# Mutations at a nanobody interface with a Pseudomonas DUF5629 protein

A site that mixes aromatic and sulfur-containing side chains with acidic groups and exposed backbone poses a chemical problem: a binder must cover nonpolar surface without stranding polar atoms. Here the site belonged to a DUF5629 domain-containing protein from an unclassified Pseudomonas. All structures and binding outcomes below were computational estimates, and none was measured.

Target sequence: MTQTLLTTIPTSDMLVIDGLYTFDFRLEDQHLHITTTEGREEKRWNFDLQQLQAATFDEASQSWTLTDGTGEHRLVCMNGATGNNNDEDEADDDA

Starting nanobody: DVQLVESGGGLVQPGGSLRLSCAASESIAGLYNIAWYRQGPGEQRELVAVIDIRGRTNYADSVKGRFTISRDNAKNMVYLLMSNLRPEDTAVYYCNRDENYPWGQGTQVTVSS

In silico complex, binder last:
């Protein structure tokens, strides 16, 4: 079974892209859209199907290398399967 | 630029608990996702837990069910509650806003029988 980004992203809870953490990503119509906030900056990445299919996986680091029109990026997909260890507070009112 | 200072490390026995603190020099509310990392002897630094500006969390598989990350935006603090500690949790623990920013001094956690 060949692992691909298209099969890995749907099971991911969080991504690390170029060292930045984000929970705000979606795979729609075989396009991956990633956004994150760092201070006052909003950063965005977009990958089309060809770029996603061209990604290479490094088993030693468990990370993907892929490119968009701006350069090469490193992506780590964090699996969302967690034990019941949360004491989560919903941050509805919290900035 | 925000500065983050780690504290709360120490020597604990296996099965013990410890709470680490990450104190921010200015407000982190709505601005920064914060993560804890650790680096064991002779090892690369690894991500342990993340909490975003909305309180969503993610954990490394090695600590799921044992560690809890939380944030108190009013106090500009992020915490890592570590339970059921194991010798392999021995490391210097760091908090940071992302992997591209300078690392602090960290706080040493040693789990030894």

Numbering ran sequentially along each chain, without an antibody scheme. Each candidate was built from and compared with the reference, the best design so far. All mutations were in the binder.

## Phenylalanine in place of Gly55 and Asn58

In CDR2, Gly55 had no stable partner, while Asn58 hydrogen-bonded to target Asp13 and touched Met14 and Phe23. With phenylalanine at both, the candidate was a far better predicted binder and became the reference.

The pose shifted, and Phe58 lay against target Asp13, Met14, Phe23, Met78, Asn79 and Gly80, while Phe55 remained unengaged. Covering this partly hydrophobic patch probably helped, although neither mutation was tested alone.

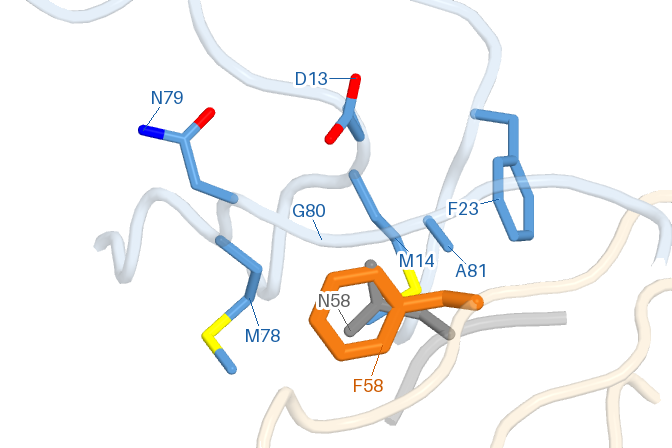
Phenylalanine (orange) in place of Asn58 (gray), with target residues including Met14, Phe23 and Met78 in blue. Dashes in these pictures mark polar contacts in a single prediction; the text follows the consensus of the predictions, so the two can differ.

## Phenylalanine in place of Tyr32, proline in place of Ala35

In CDR1, Tyr32 touched target Gly39, and Ala35 touched target Tyr21. Mutating both gave a much poorer predicted binder.

The binder shifted, Phe32 moved to target Thr37, and Leu31 lost its backbone hydrogen bond to target Gly39. Either the missing hydroxyl or proline's constrained backbone could have displaced the loop.

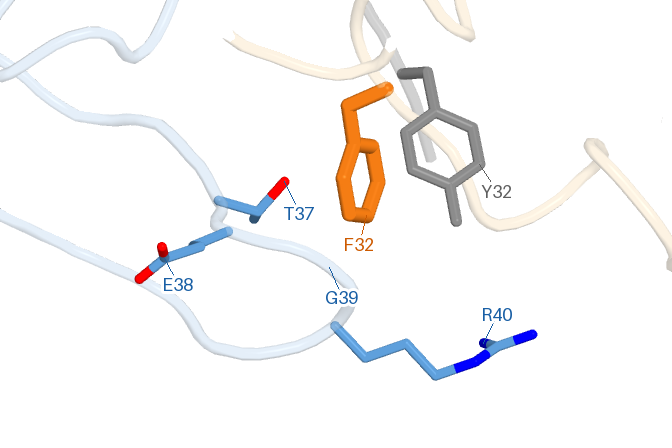
Phenylalanine in place of Tyr32, with target Thr37 and Gly39.

## Histidine in place of Asp52

Asp52 in CDR2 rested against target Phe23. Histidine made the candidate a far poorer predicted binder.

It kept that contact, and backbone bonds to target Asn85 appeared elsewhere, but Asn33 lost its hydrogen bond to target Thr36 and Arg56 its salt bridge to target Asp24. The small carboxylate may have organized these neighbors.

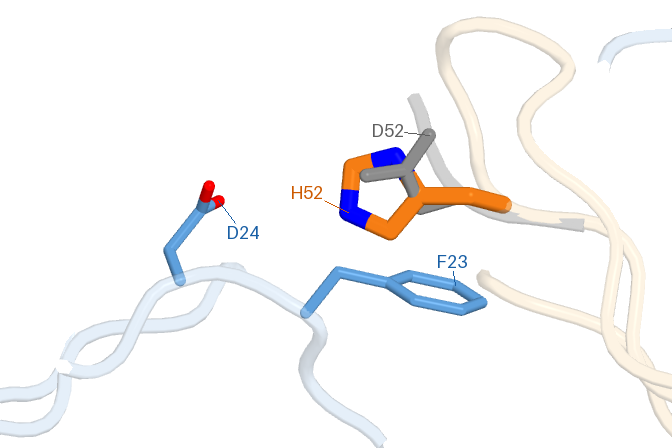
Histidine in place of Asp52, with target Phe23 and Asp24.

## Isoleucine in place of Leu31

Leu31 in CDR1 touched target Gly39 and Arg40 and bonded to the glycine's backbone. Its isomer yielded a much poorer predicted binder.

Ile31 held no lasting contact, and the pose moved. Branching nearer the backbone may have disfavored the loop's earlier conformation.

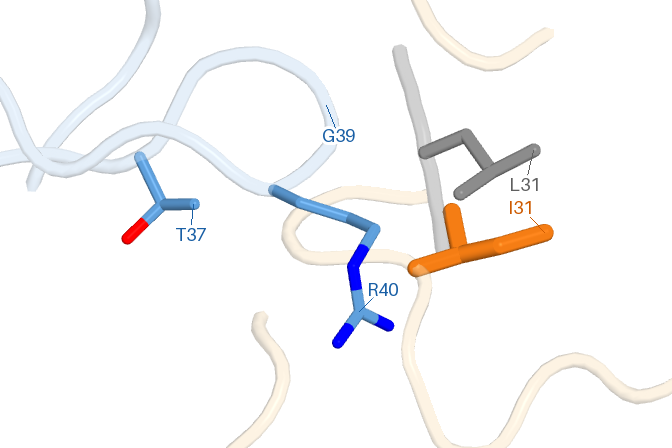
Isoleucine in place of Leu31, with target Gly39 and Arg40.

## Glutamate in place of Thr57

Thr57 in CDR2 shared a backbone hydrogen bond with target Gly83. With glutamate, predicted binding was essentially unchanged, and the reference stood.

Glu57 lost the bond and only grazed target Phe23 and Thr82, suggesting that the bond was dispensable at this stage.

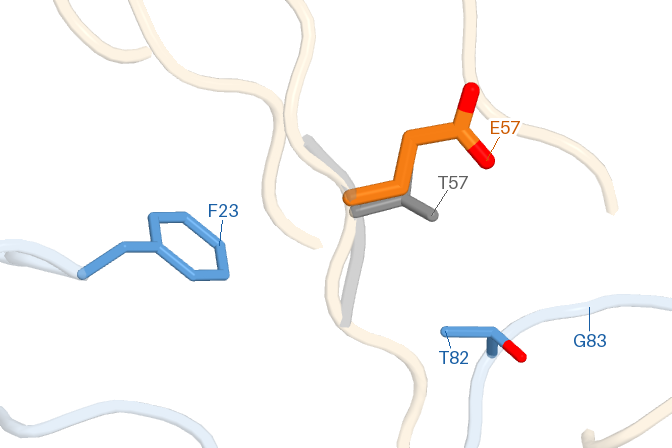
Glutamate in place of Thr57, with target Phe23, Thr82 and Gly83.

## Serine in place of Arg54

Arg54 in CDR2 formed a salt bridge with target Asp24. Serine produced a better predicted binder and was carried forward.

Ser54 merely brushed target Asn84, but Phe55 now touched target Asn85 and Asn86 and paired with the Asn85 backbone. Removing a long side chain perhaps let this segment settle against CDR2, outweighing the lost salt bridge.

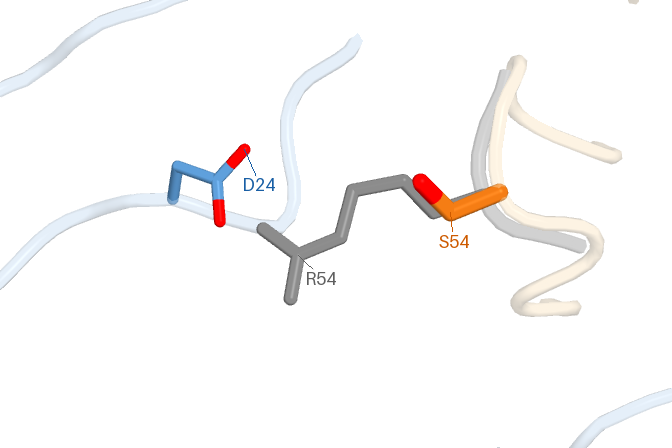
Serine in place of Arg54, with target Asp24.

## Methionine in place of Val50

Val50 in CDR2 sat against target Met14 and Tyr21. The methionine candidate, a better predicted binder, became the reference.

Met50 also reached target Phe23, while framework Leu47 met target Met14 and Asn96 gained a backbone hydrogen bond to target Tyr21. The longer, flexible side chain probably fitted this hydrophobic cluster more snugly.

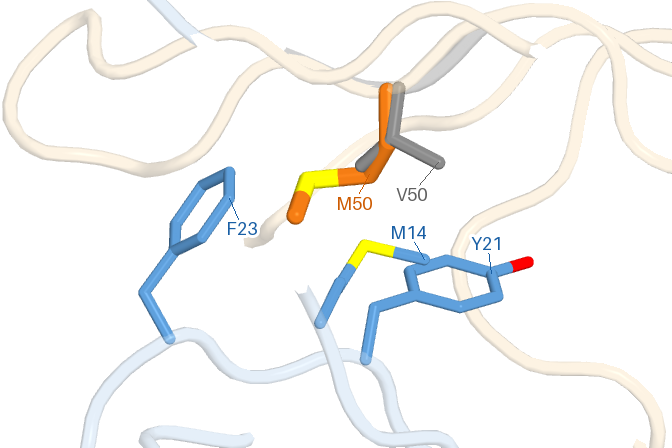
Methionine in place of Val50, with target Met14, Tyr21 and Phe23.

## Phenylalanine in place of Tyr32, asparagine in place of Thr57

Tyr32 lay on target Gly39, and Thr57 bonded to the backbone of target Gly83. Together the mutations made a poorer predicted binder.

Both new residues preserved these interactions, and Asn57 added packing against Gly83, so the contacts did not explain the decline.

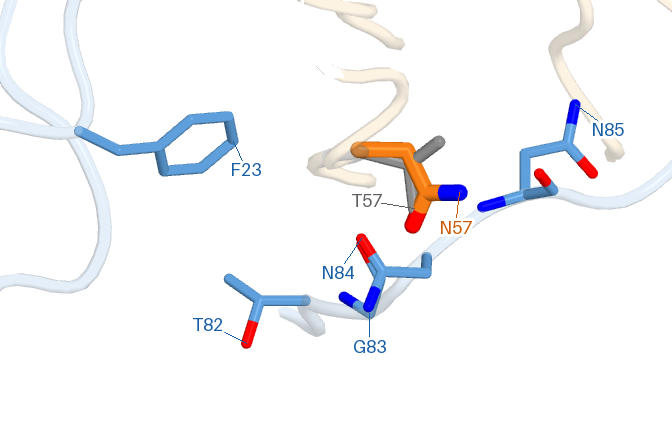
Asparagine in place of Thr57, with target Thr82, Gly83 and Asn84.

## Lysine in place of Tyr32, valine in place of Ile53

Tyr32 contacted target Gly39, and Ile53 in CDR2 contacted target Thr37. This candidate was a far poorer predicted binder.

Lys32 moved to Thr37, Val53 disengaged, and Leu31 left Gly39. Losing the ring or shortening the aliphatic side chain may have loosened this edge of the interface.

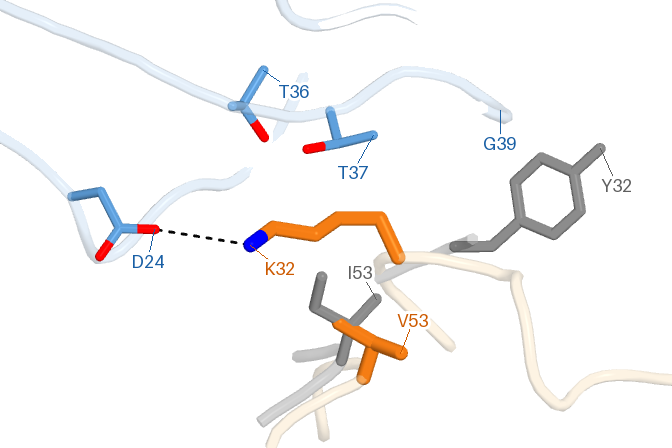
Lysine in place of Tyr32 and valine in place of Ile53, with target Thr37 and Gly39.

## Tryptophan in place of Asp52

Asp52 still bordered target Phe23. A much poorer predicted binder resulted from tryptophan.

The complex could not be modelled reliably, leaving no contacts to interpret. Taken with histidine, the result suggested that this position needed a small or acidic residue.

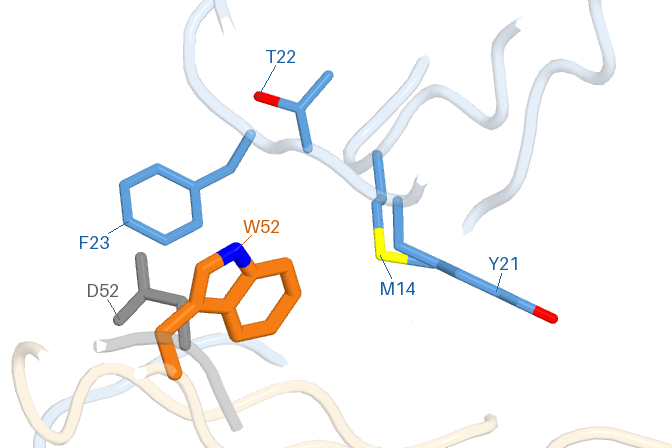
Tryptophan in place of Asp52, with target Tyr21 and Phe23.

## Threonine in place of Ile51

Ile51 in CDR2 scarcely reached target Asn85. With threonine, the nanobody was a far poorer predicted binder.

Thr51 had no stable target partner, and binder Asn33, Leu47 and Asn96 all lost contacts. Isoleucine here usually faces a nanobody's core, so a smaller, polar residue may have unsettled the binding surface from within.

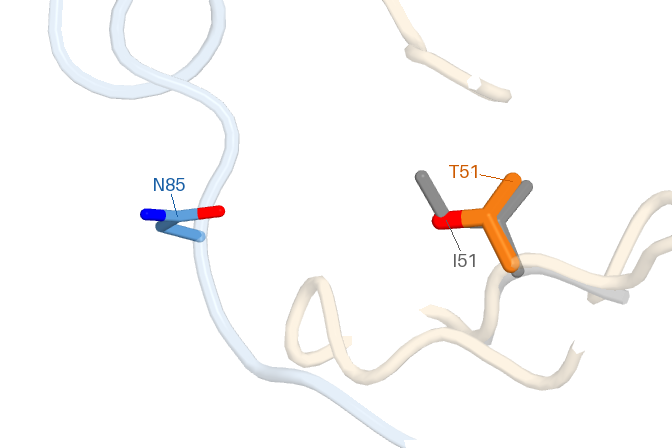
Threonine in place of Ile51, with target Asn85.

## Serine in place of Thr57, methionine in place of Tyr59

In CDR2, Thr57 and Tyr59 paired with the backbones of target Gly83 and Ala81, respectively. Replacing both left a much poorer predicted binder.

The pairings survived and Ser57 bonded to target Asn85, but Arg97 in CDR3 lost its salt bridge to target Glu38. The local contacts offered no clear explanation.

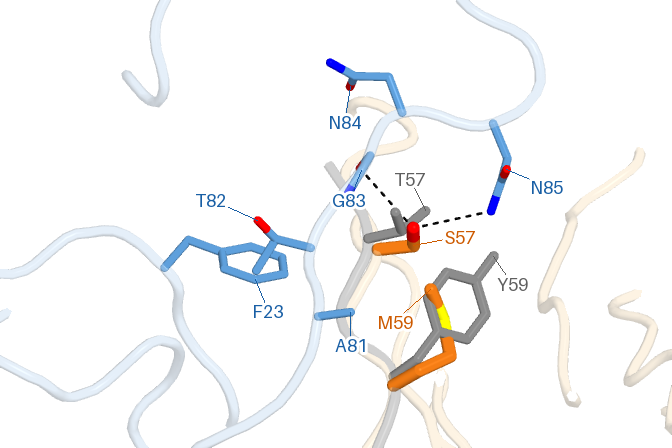
Serine in place of Thr57 and methionine in place of Tyr59, with target Ala81, Gly83 and Asn85.

## Valine in place of Met50, isoleucine in place of Arg56

Met50 spanned target Met14, Tyr21 and Phe23, while Arg56 touched Phe23 and formed a salt bridge with target Asp24. The pair of mutations gave a far poorer predicted binder.

Both positions kept their packing partners, but the salt bridge vanished and Leu47 left Met14. Lost charge pairing and looser packing may both have contributed.

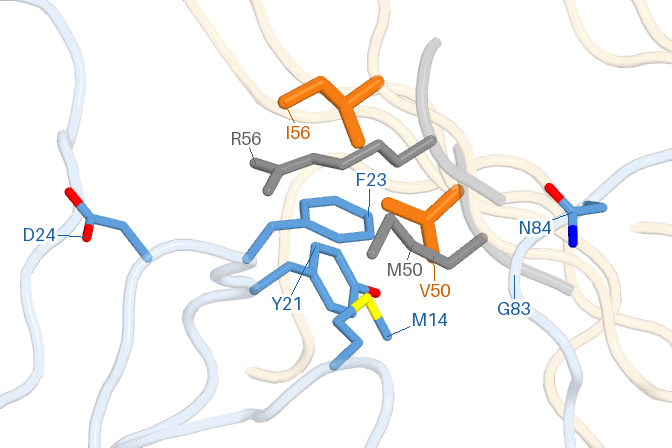
Valine in place of Met50 and isoleucine in place of Arg56, with target Met14, Phe23 and Asp24.

## Valine in place of Met50, isoleucine in place of Thr57

Met50 covered the same hydrophobic cluster, and Thr57 bonded to target Gly83. The candidate proved a much poorer predicted binder.

Val50 missed target Phe23, Ile57 lost the Gly83 bonds, and Leu47 withdrew from target Met14 and Tyr21. This was consistent with methionine's earlier benefit, though isoleucine's share remained unknown.

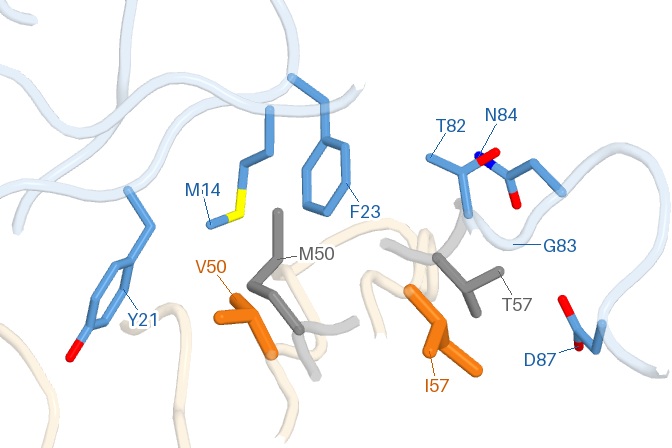
Valine in place of Met50 and isoleucine in place of Thr57, with target Met14, Phe23 and Gly83.

## Lysine in place of Leu31, glutamine in place of Phe55

Leu31 bonded to target Gly39, and Phe55 lay along target Asn85 and Asn86. The candidate was a comparable predicted binder and was not adopted.

Lys31 lost the backbone bond but still touched Gly39, close to the like charge of target Arg40. Gln55 kept the backbone pairing with Asn85, suggesting that a ring was unnecessary there.

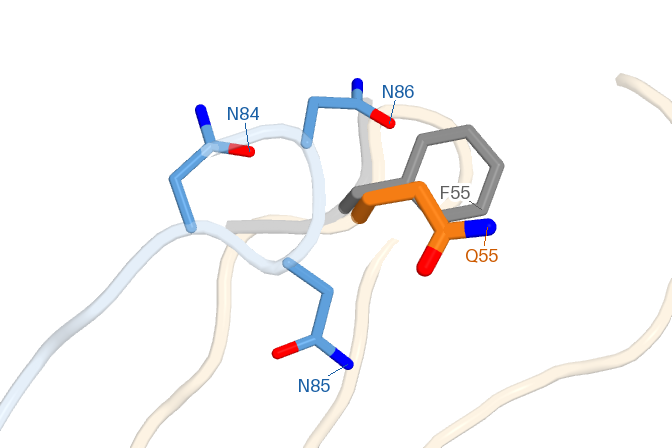
Glutamine in place of Phe55, with target Asn84, Asn85 and Asn86.

## Leucine in place of Tyr32, aspartate in place of Asn96

Tyr32 touched target Gly39, and Asn96 in CDR3 made a backbone hydrogen bond to target Tyr21. The result was a far poorer predicted binder.

Leu32 disengaged, and Asp96 only skimmed Tyr21. Either the missing ring or added negative charge near an acidic target could have been responsible.

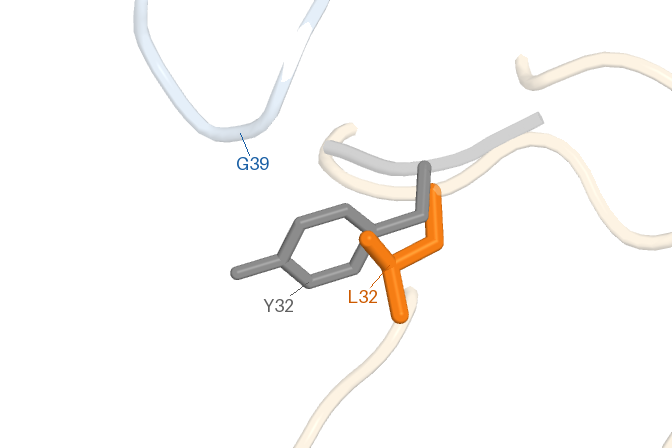
Leucine in place of Tyr32, with target Gly39.

## Glutamine in place of Arg56, valine in place of Thr57

Arg56 engaged target Phe23 and Asp24, and Thr57 bonded to target Gly83. These mutations produced a much poorer predicted binder.

Gln56 still touched Phe23 and Val57 retained its backbone pairing, but the threonine hydroxyl's bond disappeared, as did the salt bridges to target Asp24 and Glu38. These polar losses plausibly contributed.

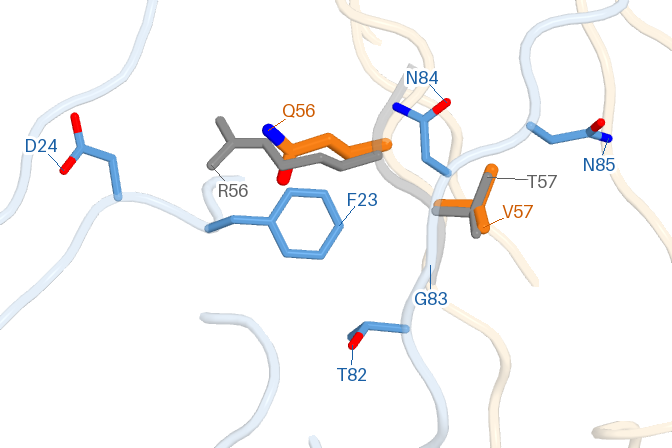
Glutamine in place of Arg56 and valine in place of Thr57, with target Phe23, Asp24 and Gly83.

## What the predictions favored

The best design carried methionine in place of Val50, serine in place of Arg54, and phenylalanine in place of Gly55 and Asn58. It was a far better predicted binder than the starting nanobody, with a confidently modelled interface.

Final sequence: DVQLVESGGGLVQPGGSLRLSCAASESIAGLYNIAWYRQGPGEQRELVAMIDISFRTFYADSVKGRFTISRDNAKNMVYLLMSNLRPEDTAVYYCNRDENYPWGQGTQVTVSS

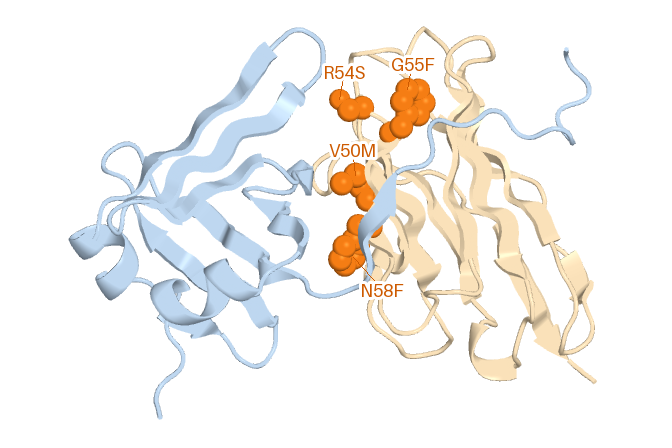
The final complex, with the target pale blue, the binder pale orange and the mutated side chains as orange spheres.

The predictions favored nonpolar coverage of target Met14, Tyr21, Phe23 and Met78, supplied by flexible Met50 and aromatic Phe58 alongside framework Tyr37 and Leu47. Around this center, CDR2 paired with the backbone of target Ala81, Gly83 and Asn85, and CDR3 with that of target Asp18 and Gly19. Positively charged Arg56 and Arg97 met target Asp24 and Glu38.

On the binder, the models preferred serine to arginine at position 54, aspartate to bulky rings at 52, and hydrophobic isoleucine to threonine at 51. They disfavored isoleucine at 31 but tolerated lysine there alongside glutamine at 55. Every candidate that replaced Tyr32 or Arg56 was a poorer predicted binder, which argued for keeping both, although neither was mutated alone.